Designing a minibinder against a Tat pathway signal sequence domain protein

The starting design was a 92-residue minibinder that lay along an exposed strand of its target, a Tat pathway signal sequence domain protein from Oricola. All structures and binding outcomes described here were predicted by computation, and none came from an assay.

Target sequence: MKQAGRHSHVWQVRAAISLACVLALSGPVFSQDKAPAPHLSLELNALQQIEESCRIVFLAENRLGADLEALAYETVLIGTDGVVDRLTLFDFQALPEGRKRVRQFDLDNAKCGAIGSVLINGAASCSGSGLSGDECIDRLRVTSKTAVELAG

Starting binder sequence: GSITLEITNPKVVERLKSVGVKGNPKPAAEGGLLVEKVRPVDADDPESPKDMPIRIVKFLINKALPKEPVTFEELSKLSMDELKKFLNKKLE

This is the structural model for those sequences.
């Protein structure tokens, strides 16, 4: 079922006319150079079994308006049986503003097929000039390209 | 690279769970917590394996006692045994 609620009218335009109307009609939102709200995007991009380790691939994009000199997330791995597996601190290190970075992590003694979901529970580090430290959680946007859900 | 710290002190485990640290009972026998820290495969900066447990302990203390934060520098002066005792003393 595709949620198309009447409030999602823009979707139909995007499907049929958006290539033309957006350029001409909605110019104010895009011709005025209005910056999107500050955010940090985190995408669970892939899981790859490497012997006894599960390699988790994230794609991160820092759009907070300032460089991150240190980023680390407190995460909870939840098994496919719904049971909390382990708490893992993923150290994303520095993420320059405006750049996409791939961060790959090997979880020792882990079967990728046993991971049901990944919950971002908090930020262990969120530091950068002009940042208060709450932005990495408060402005976090998560997605997943895999069957494993990324939530937070 | 990753480092795992196992926390088995029941009072510390209870304290950490009360502030939202969710543990994995399976690798930690009889209700302990495993806290893992993982660096990227191609880490941008060097981090000594000695430093990873320190950062885990710093994270745990600062999450459980946010009004009494500890610094990396304070903890870096401790041996591994002292670090574990410090964690227990702070959170018991």
């Amino acid at each position: 079922m595709k949620q198309a609620g009447r409030h999602s009218h823009v979707w139909q335009v995007r499907a049929a006319i958006s290539l033309a109307c957006v350029l001409a009609l909605s110019g104010p939102v895009f011709s005025q150079d209005k910056a999107p709200a500050p955010h940090l995007s985190l995408e669970l991009n892939a899981l790859q079994q490497i012997e006894e380790s599960c390699r988790i691939v994230f794609l991160a994009e820092n759009r907070l308006g300032a460089d991150l000199e240190a980023l680390a997330y407190e995460t909870v791995l939840i098994g496919t049986d719904g049971v909390v597996d382990r708490l893992t601190l993923f150290d994303f290190q520095a993420l320059p503003e405006g750049r996409k970075r791939v961060r790959q992590f090997d979880l020792d003694n882990a079967k990728c097929g046993a991971i049901g979901s990944v919950l971002i529970n908090g930020a262990a580090s969120c530091s950068g000039s002009g940042l208060s430290g709450d932005e990495c959680i408060d402005r976090l946007r998560v997605t997943s390209k895999t069957a494993v859900e990324l939530a937070g | 690279g990753s480092i795992t710290l196992e926390i088995t002190n029941p009072k510390v485990v209870e304290r950490l769970k009360s502030v939202g640290v969710k543990g994995n009972p399976k690798p930690a026998a009889e209700g302990g917590l495993l806290v893992e820290k993982v660096r990227p495969v191609d880490a941008d900066d060097p981090e000594s394996p000695k430093d990873m447990p320190i950062r885990i302990v710093k994270f745990l203390i600062n999450k459980a006692l946010p009004k009494e934060p500890v610094t990396f520098e304070e903890l870096s002066k401790l041996s591994m045994d002292e670090l574990k005792k410090f964690l227990n003393k702070k959170l018991e």

The binder's second strand paired with the target's, with E36 and V38 making backbone hydrogen bonds to target L87, L89 and D91. In the following loop, binder P40 sat against target D91, Q93, R103 and F105, while V41 paired with the backbone of target Q104. From the second helix, binder F59 rested on target E74, L89 and A124, and K63 formed a salt bridge with E74. Each round mutated the best design so far, called the parent.

For S2E/G23S, the bottom line in round 1 was much poorer predicted binding. The variant could not be placed reliably on the target. Binder S2 had hydrogen bonded to target D108, so a glutamate there may have been repelled. Binder G23, in a loop grazing target V84 and D85, may also have supplied flexibility that serine lacked.

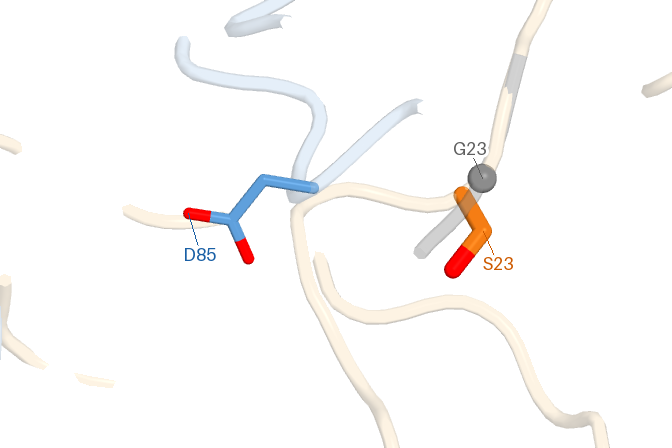
G23S near target D85, overlaid on the parent's pose, with the old side chain gray, the new one orange and target residues blue. Each close-up shows one of several predicted models, with close polar atoms joined by dashes; a bond that most other predictions lack is treated as absent in the text.

In the matter of D45A/F59V, round 2, predicted binding suffered, and no dependable pose emerged. Binder D45 had only brushed target Q93, whereas F59 had covered target E74, L89 and A124. Valine is shorter than phenylalanine and less suited to a helix, making it the likelier cause.

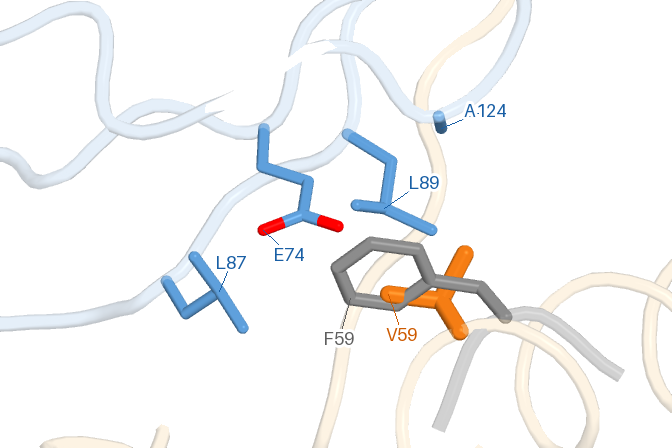
F59V with target E74, L87, L89 and A124.

With V21T/V35M/E36F in round 3, computed binding came out far weaker than the parent's. The variant's position was uncertain. Both binder valines had been marginal neighbors of target L87, but E36 had formed a salt bridge with target R86 and a hydrogen bond with T88. A phenylalanine side chain could provide neither.

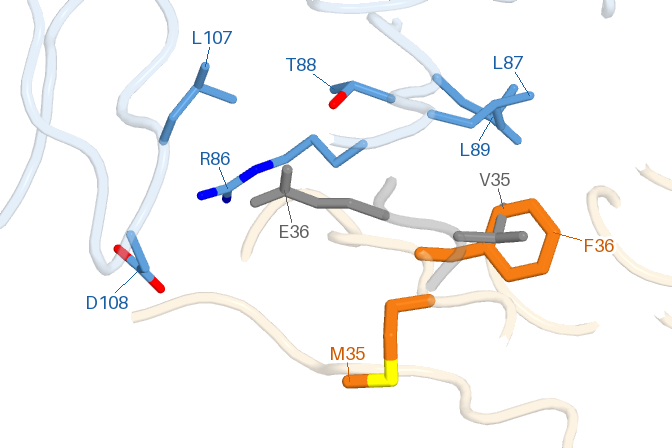
E36F and V35M overlaid on the parent's pose, near target R86, L87, T88 and L89.

Round 4 evaluated F59R/L83I, and this binder was predicted to bind far more weakly than the parent. It found no convincing placement. Binder L83 had no regular contact with the target, so suspicion fell on position 59. Arginine might have paired with target E74, but it would also have put a charge on the nonpolar surface of L89 and A124.

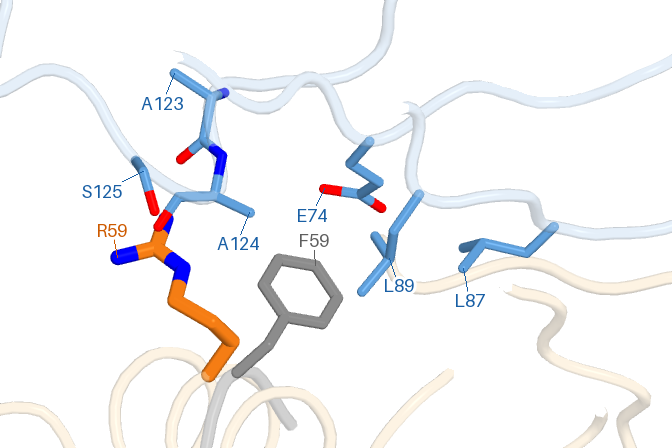
F59R overlaid on the parent's pose, near target E74, L89 and A124.

When K37Y/V38Q was tried in round 5, modelled binding rose sharply. Binder K37 had touched target L89 and formed a salt bridge with D91; the tyrosine instead lay against D91 and hydrogen bonded to it. Binder Q38 kept the valine's strand pairing and its contacts with target T88 and F105, while reaching farther to touch F90 and hydrogen bond to the backbone of D106. Glutamine appeared to suit a site with aromatic walls and a polar group beyond them.

Elsewhere, binder P25 met target V84, K26 formed a salt bridge with D85, and the backbone of D42 bonded to R103. The credit could not be divided between the mutations, and both were carried into the new parent.

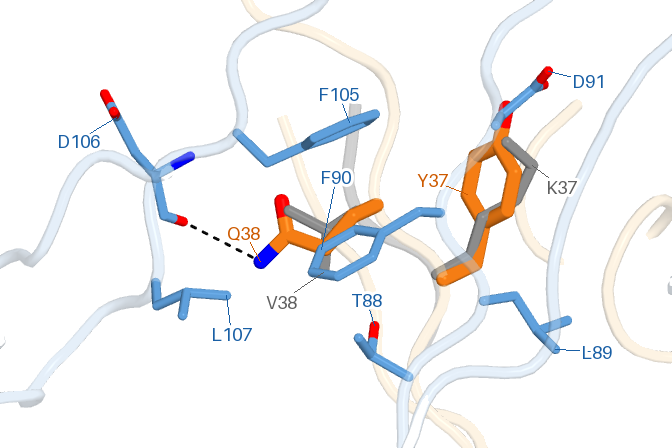
V38Q and K37Y with target F90, D91, F105 and D106, the old binder overlaid on the new pose.

Round 6 gave reason to expect that P40F/V41I/D44L made binding much weaker. No trustworthy pose was obtained. Binder P40 had nestled among target D91, Q93, R103 and F105, V41 had lain along Q104 to D106, and D44 had formed salt bridges with R101 and R103. Leucine removed that charge pairing, and the bulkier residues at 40 and 41 may have crowded a closely fitted loop.

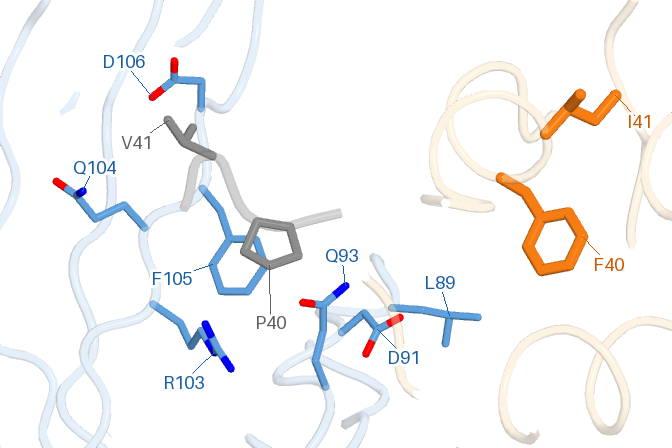
P40F and V41I overlaid on the parent's pose, near target Q93, R103, Q104 and F105.

The verdict on E36P/D44E/I56M in round 7 was much poorer predicted binding. Binder P36 kept backbone bonds to target T88 and L89 but lost the glutamate's side-chain bond to T88. Binder E44 gave up the aspartate's salt bridges to target R101 and R103 despite having the same charge, and the bond from binder Q38 to target D106 also disappeared. Closer contact between binder M56 and target L89 evidently did not compensate.

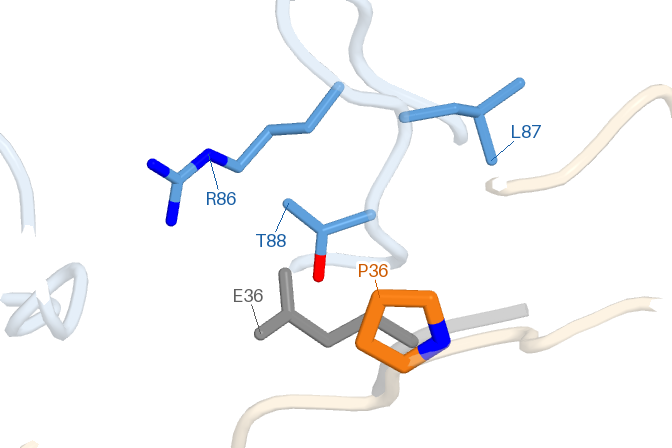
E36P with target R86, L87 and T88.

As for G23F/P40S/F59K in round 8, computed binding suffered badly, and the complex could not be modelled with confidence. Binder G23, which had skimmed target L87, acquired a bulky ring. Serine at 40 gave up the rigid proline that had fitted against target R103 and F105, and lysine at 59 removed the aromatic cover from target L89. Any of these could have contributed.

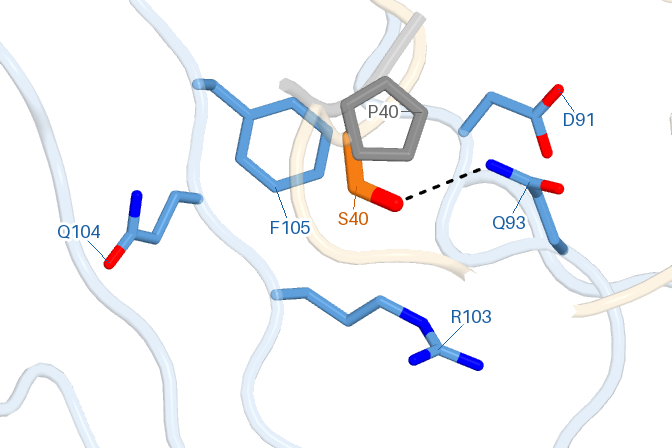
P40S with target D91, Q93, R103 and F105.

With P25R/R39E in round 9, predicted binding came out far below the parent's. Binder P25 had rested on target V84 and D85; the arginine formed salt bridges with D81 and D85 and bonded to the backbone of V83. Position 39 remained peripheral after its charge was reversed. Meanwhile, binder K26 lost its salt bridge to target D85, and D42 let go of R103. The new ion pairs thus came partly at the expense of old contacts, although this did not clearly explain so large a drop.

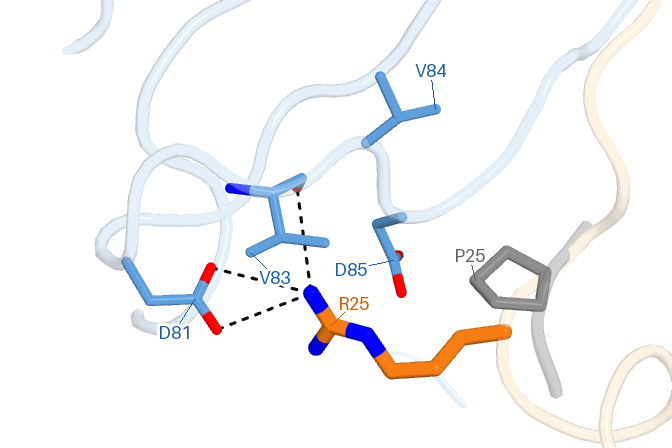
P25R with target D81, V83, V84 and D85, the old binder overlaid on the new pose.

Round 10 evaluated K22Q/A43S/K58R, and this binder was predicted to bind more strongly than the parent. Binder Q22, like the lysine, only grazed the target near L87. The other positions turned glancing contacts into hydrogen bonds: S43 to target Q93, and R58, previously a lysine near target S125, to the backbone of A124. A small hydroxyl and a long guanidinium side chain plausibly secured the edges of the interface, though neither was tested alone.

Binder Y37 also settled onto target L89, while the links from P25 to target V84, K26 to D85 and the D42 backbone to R103 were lost. All three mutations were carried forward in the new parent.

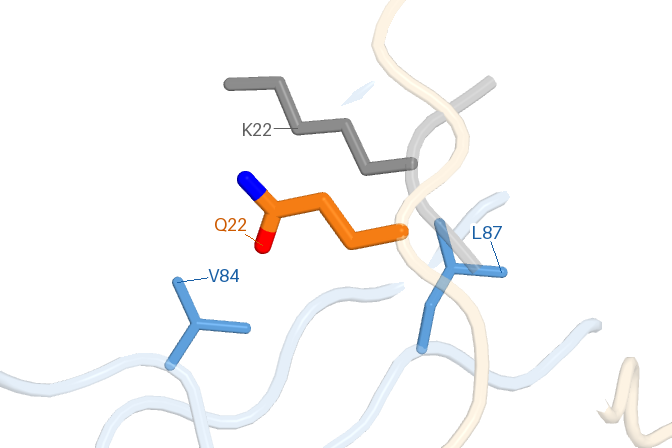
K22Q with target V84 and L87.

When E36D/P40D/D45E was tried in round 11, modelled binding dropped. The shorter binder D36 kept its backbone pairing with target L89 but no longer hydrogen bonded to T88. Binder D40 touched target R103 and bonded to the backbone of Q104, yet lost the proline's contacts with D91, Q93 and F105. New hydrogen bonds from binder E45 to target Q93 and from D42 to Q104 apparently counted for less than the fit that was lost.

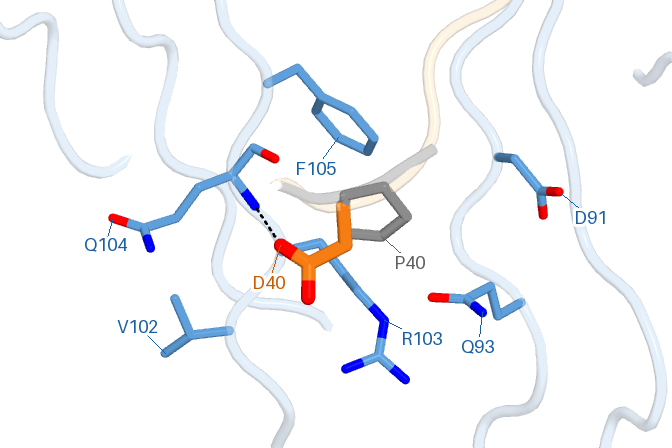
P40D with target D91, Q93, R103, Q104 and F105.

Round 12 gave reason to expect that V21I/G32R weakened binding greatly. The variant had no reliable placement, although neither binder position had been in steady contact with the target. Replacing the loop glycine may have disturbed the approach to the pairing strand, but the contacts offered no explanation.

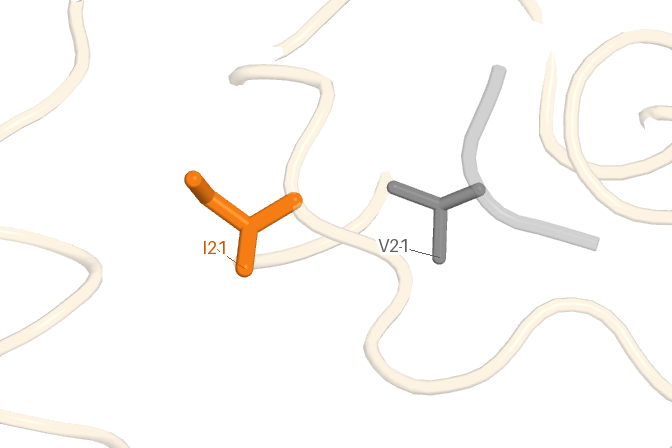
V21I overlaid on the parent's pose, with no target residue close enough to draw.

For V21I/P53M in round 13, the bottom line was essentially unchanged predicted binding. Binder I21 came just within reach of target E74 and L87, and position 53 stayed off the interface. Binder E36 gained a backbone bond to target L87 while R58 lost its bond to A124, and the parent was kept. That isoleucine was tolerated here cast some suspicion on G32R in the previous round.

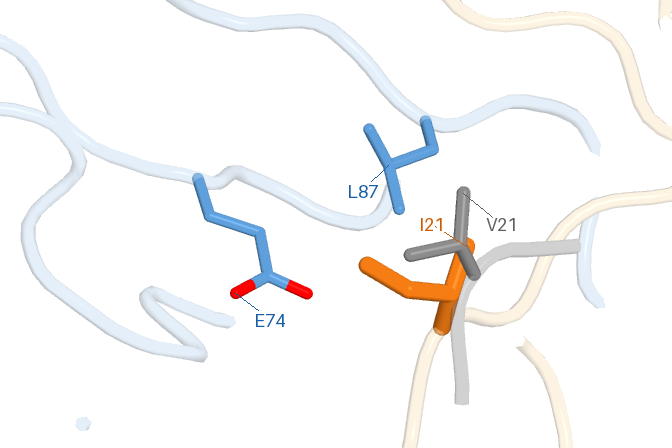
V21I with target E74 and L87.

In the case of E30Q/F86V, round 14, computed binding was about the same. Neither binder position, one in a loop and one in the last helix, engaged the target before or after mutation. The parent remained in place.

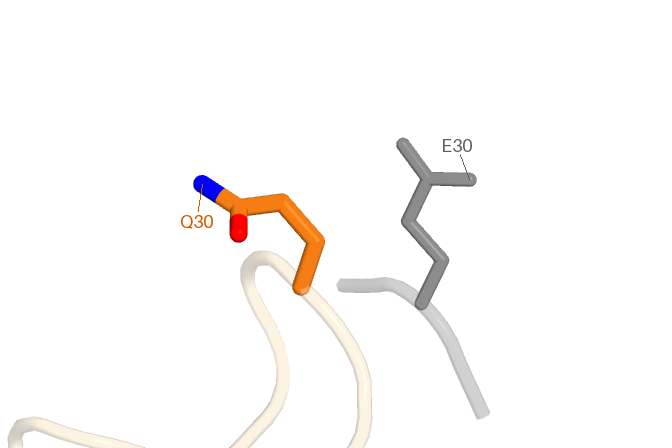
E30Q, with no target residue close enough to draw.

With V21I/K84Q/E92Q in round 15, predicted binding came out about equal to the parent's. All three binder positions stayed clear of the target. A hydrogen bond appeared between binder D45 and target Q93 without evident benefit, and the mutations were not retained.

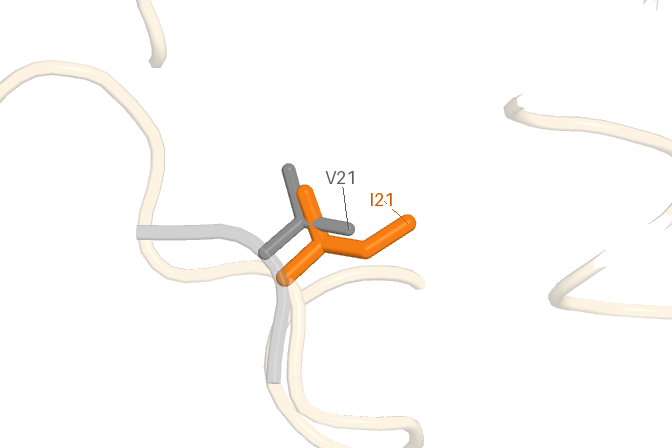
V21I, with no target residue near enough to show.

Round 16 evaluated V21I/F86V, and this binder was predicted to bind far more weakly than the parent. Binder V86 remained away from the interface, but I21 now pressed against target A124, Q22 met E74, and S2 bonded to D108. At the same time, binder Y37 left target L89, and Q38 and R58 lost their bonds to the backbones of D106 and A124. Each mutation had been tolerated in other company. Together they may have altered the binder's own packing, though the contacts did not show why.

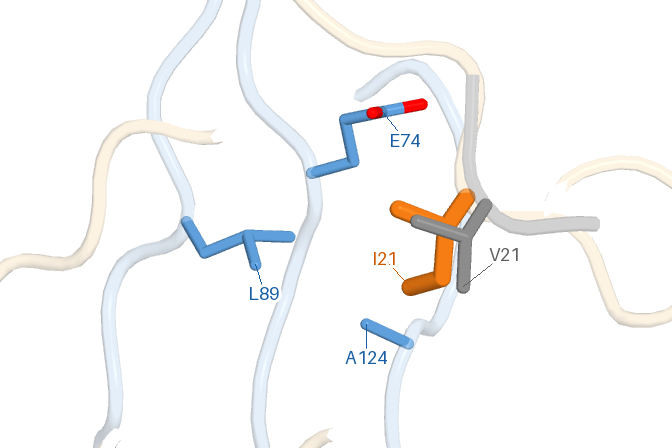
V21I with target E74, L89 and A124, the old binder overlaid on the new pose.

When E36R/Y37F/K63D was tried in round 17, modelled binding fell steeply. Binder R36 lost its hold on target T88 and L89 and brought a positive charge close to R86. Binder F37 still touched target L89 but lacked the hydroxyl for bonding to D91, and D63 could not replace the lysine's salt bridge with target E74. The pose shifted, pulling binder F59 off target E74 and L89 and breaking the bond from R58 to A124. A new salt bridge from binder R55 to target D91 was evidently insufficient.

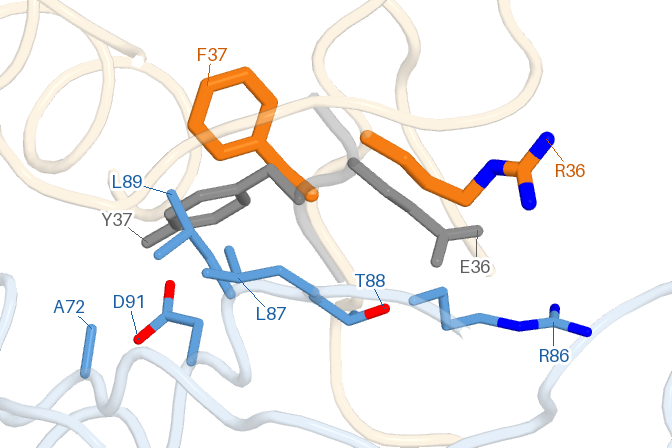
E36R and Y37F with target R86, T88, L89 and D91.

Round 18 gave reason to expect that Q22E/Q38E/D45N made binding weaker. Binder positions 22 and 45 remained marginal. Binder E38 kept the strand pairing and touched target T88, F90 and L107, but lost contact with F105 and the hydrogen bond to the backbone of D106. Unlike glutamine, a charged glutamate cannot donate a side-chain hydrogen bond, which probably mattered here. Binder E36 regained its salt bridge with target R86, but that did not offset the loss.

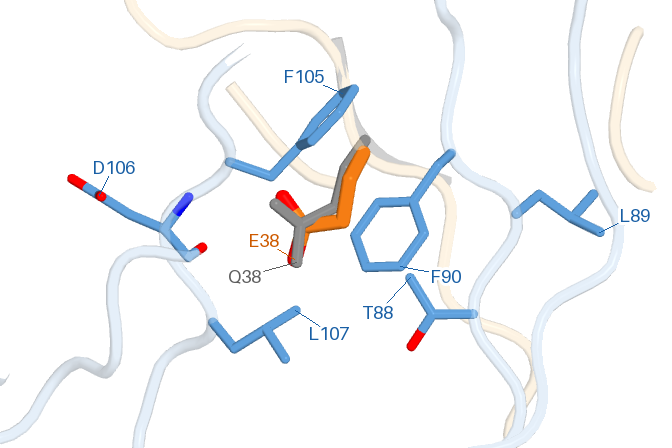
Q38E with target T88, F90, F105, D106 and L107.

The best design overall was the parent established in round 10, carrying K22Q/K37Y/V38Q/A43S/K58R. Its interface was modelled with confidence, and it was predicted to bind far more strongly than the starting design.

Final binder sequence: GSITLEITNPKVVERLKSVGVQGNPKPAAEGGLLVEYQRPVDSDDPESPKDMPIRIVRFLINKALPKEPVTFEELSKLSMDELKKFLNKKLE

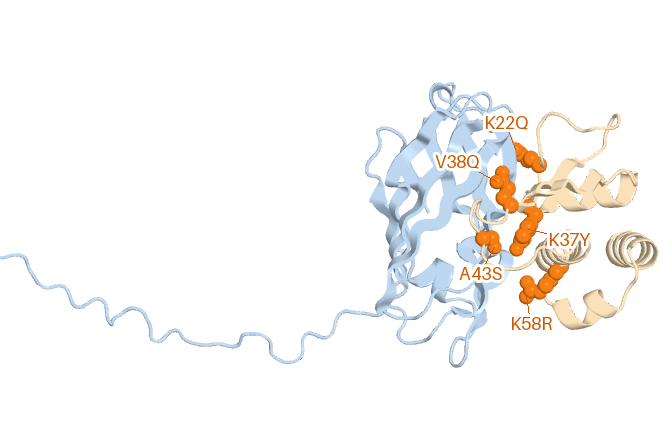
The final complex, with the target pale blue, the binder pale orange and the side chains that differ from the start as orange spheres.

Taken together, the predictions favored a binder strand paired with the target's backbone at L89 and D91. Along that strand they favored glutamate at 36 to bond with target T88, tyrosine at 37 to cover L89 and bond with D91, and glutamine at 38 to pass F90 and F105 and reach the backbone of D106. The next loop was best served by a compact proline at 40 against target R103 and F105, valine at 41 along Q104, and a small hydroxyl at 43 for Q93. On the helix, the preferred set was arginine at 58 for the backbone of target A124, phenylalanine at 59 over L89, and lysine at 63 opposite E74.

The predictions disfavored variants that replaced binder E36, P40 or F59, placed an acid at 38, or set like charges against target R86 or E74. Because these mutations always came in groups, the individual preferences remained inferences. Extra salt bridges did not rescue designs that lost established contacts, and even mutations away from the interface were not always harmless in combination.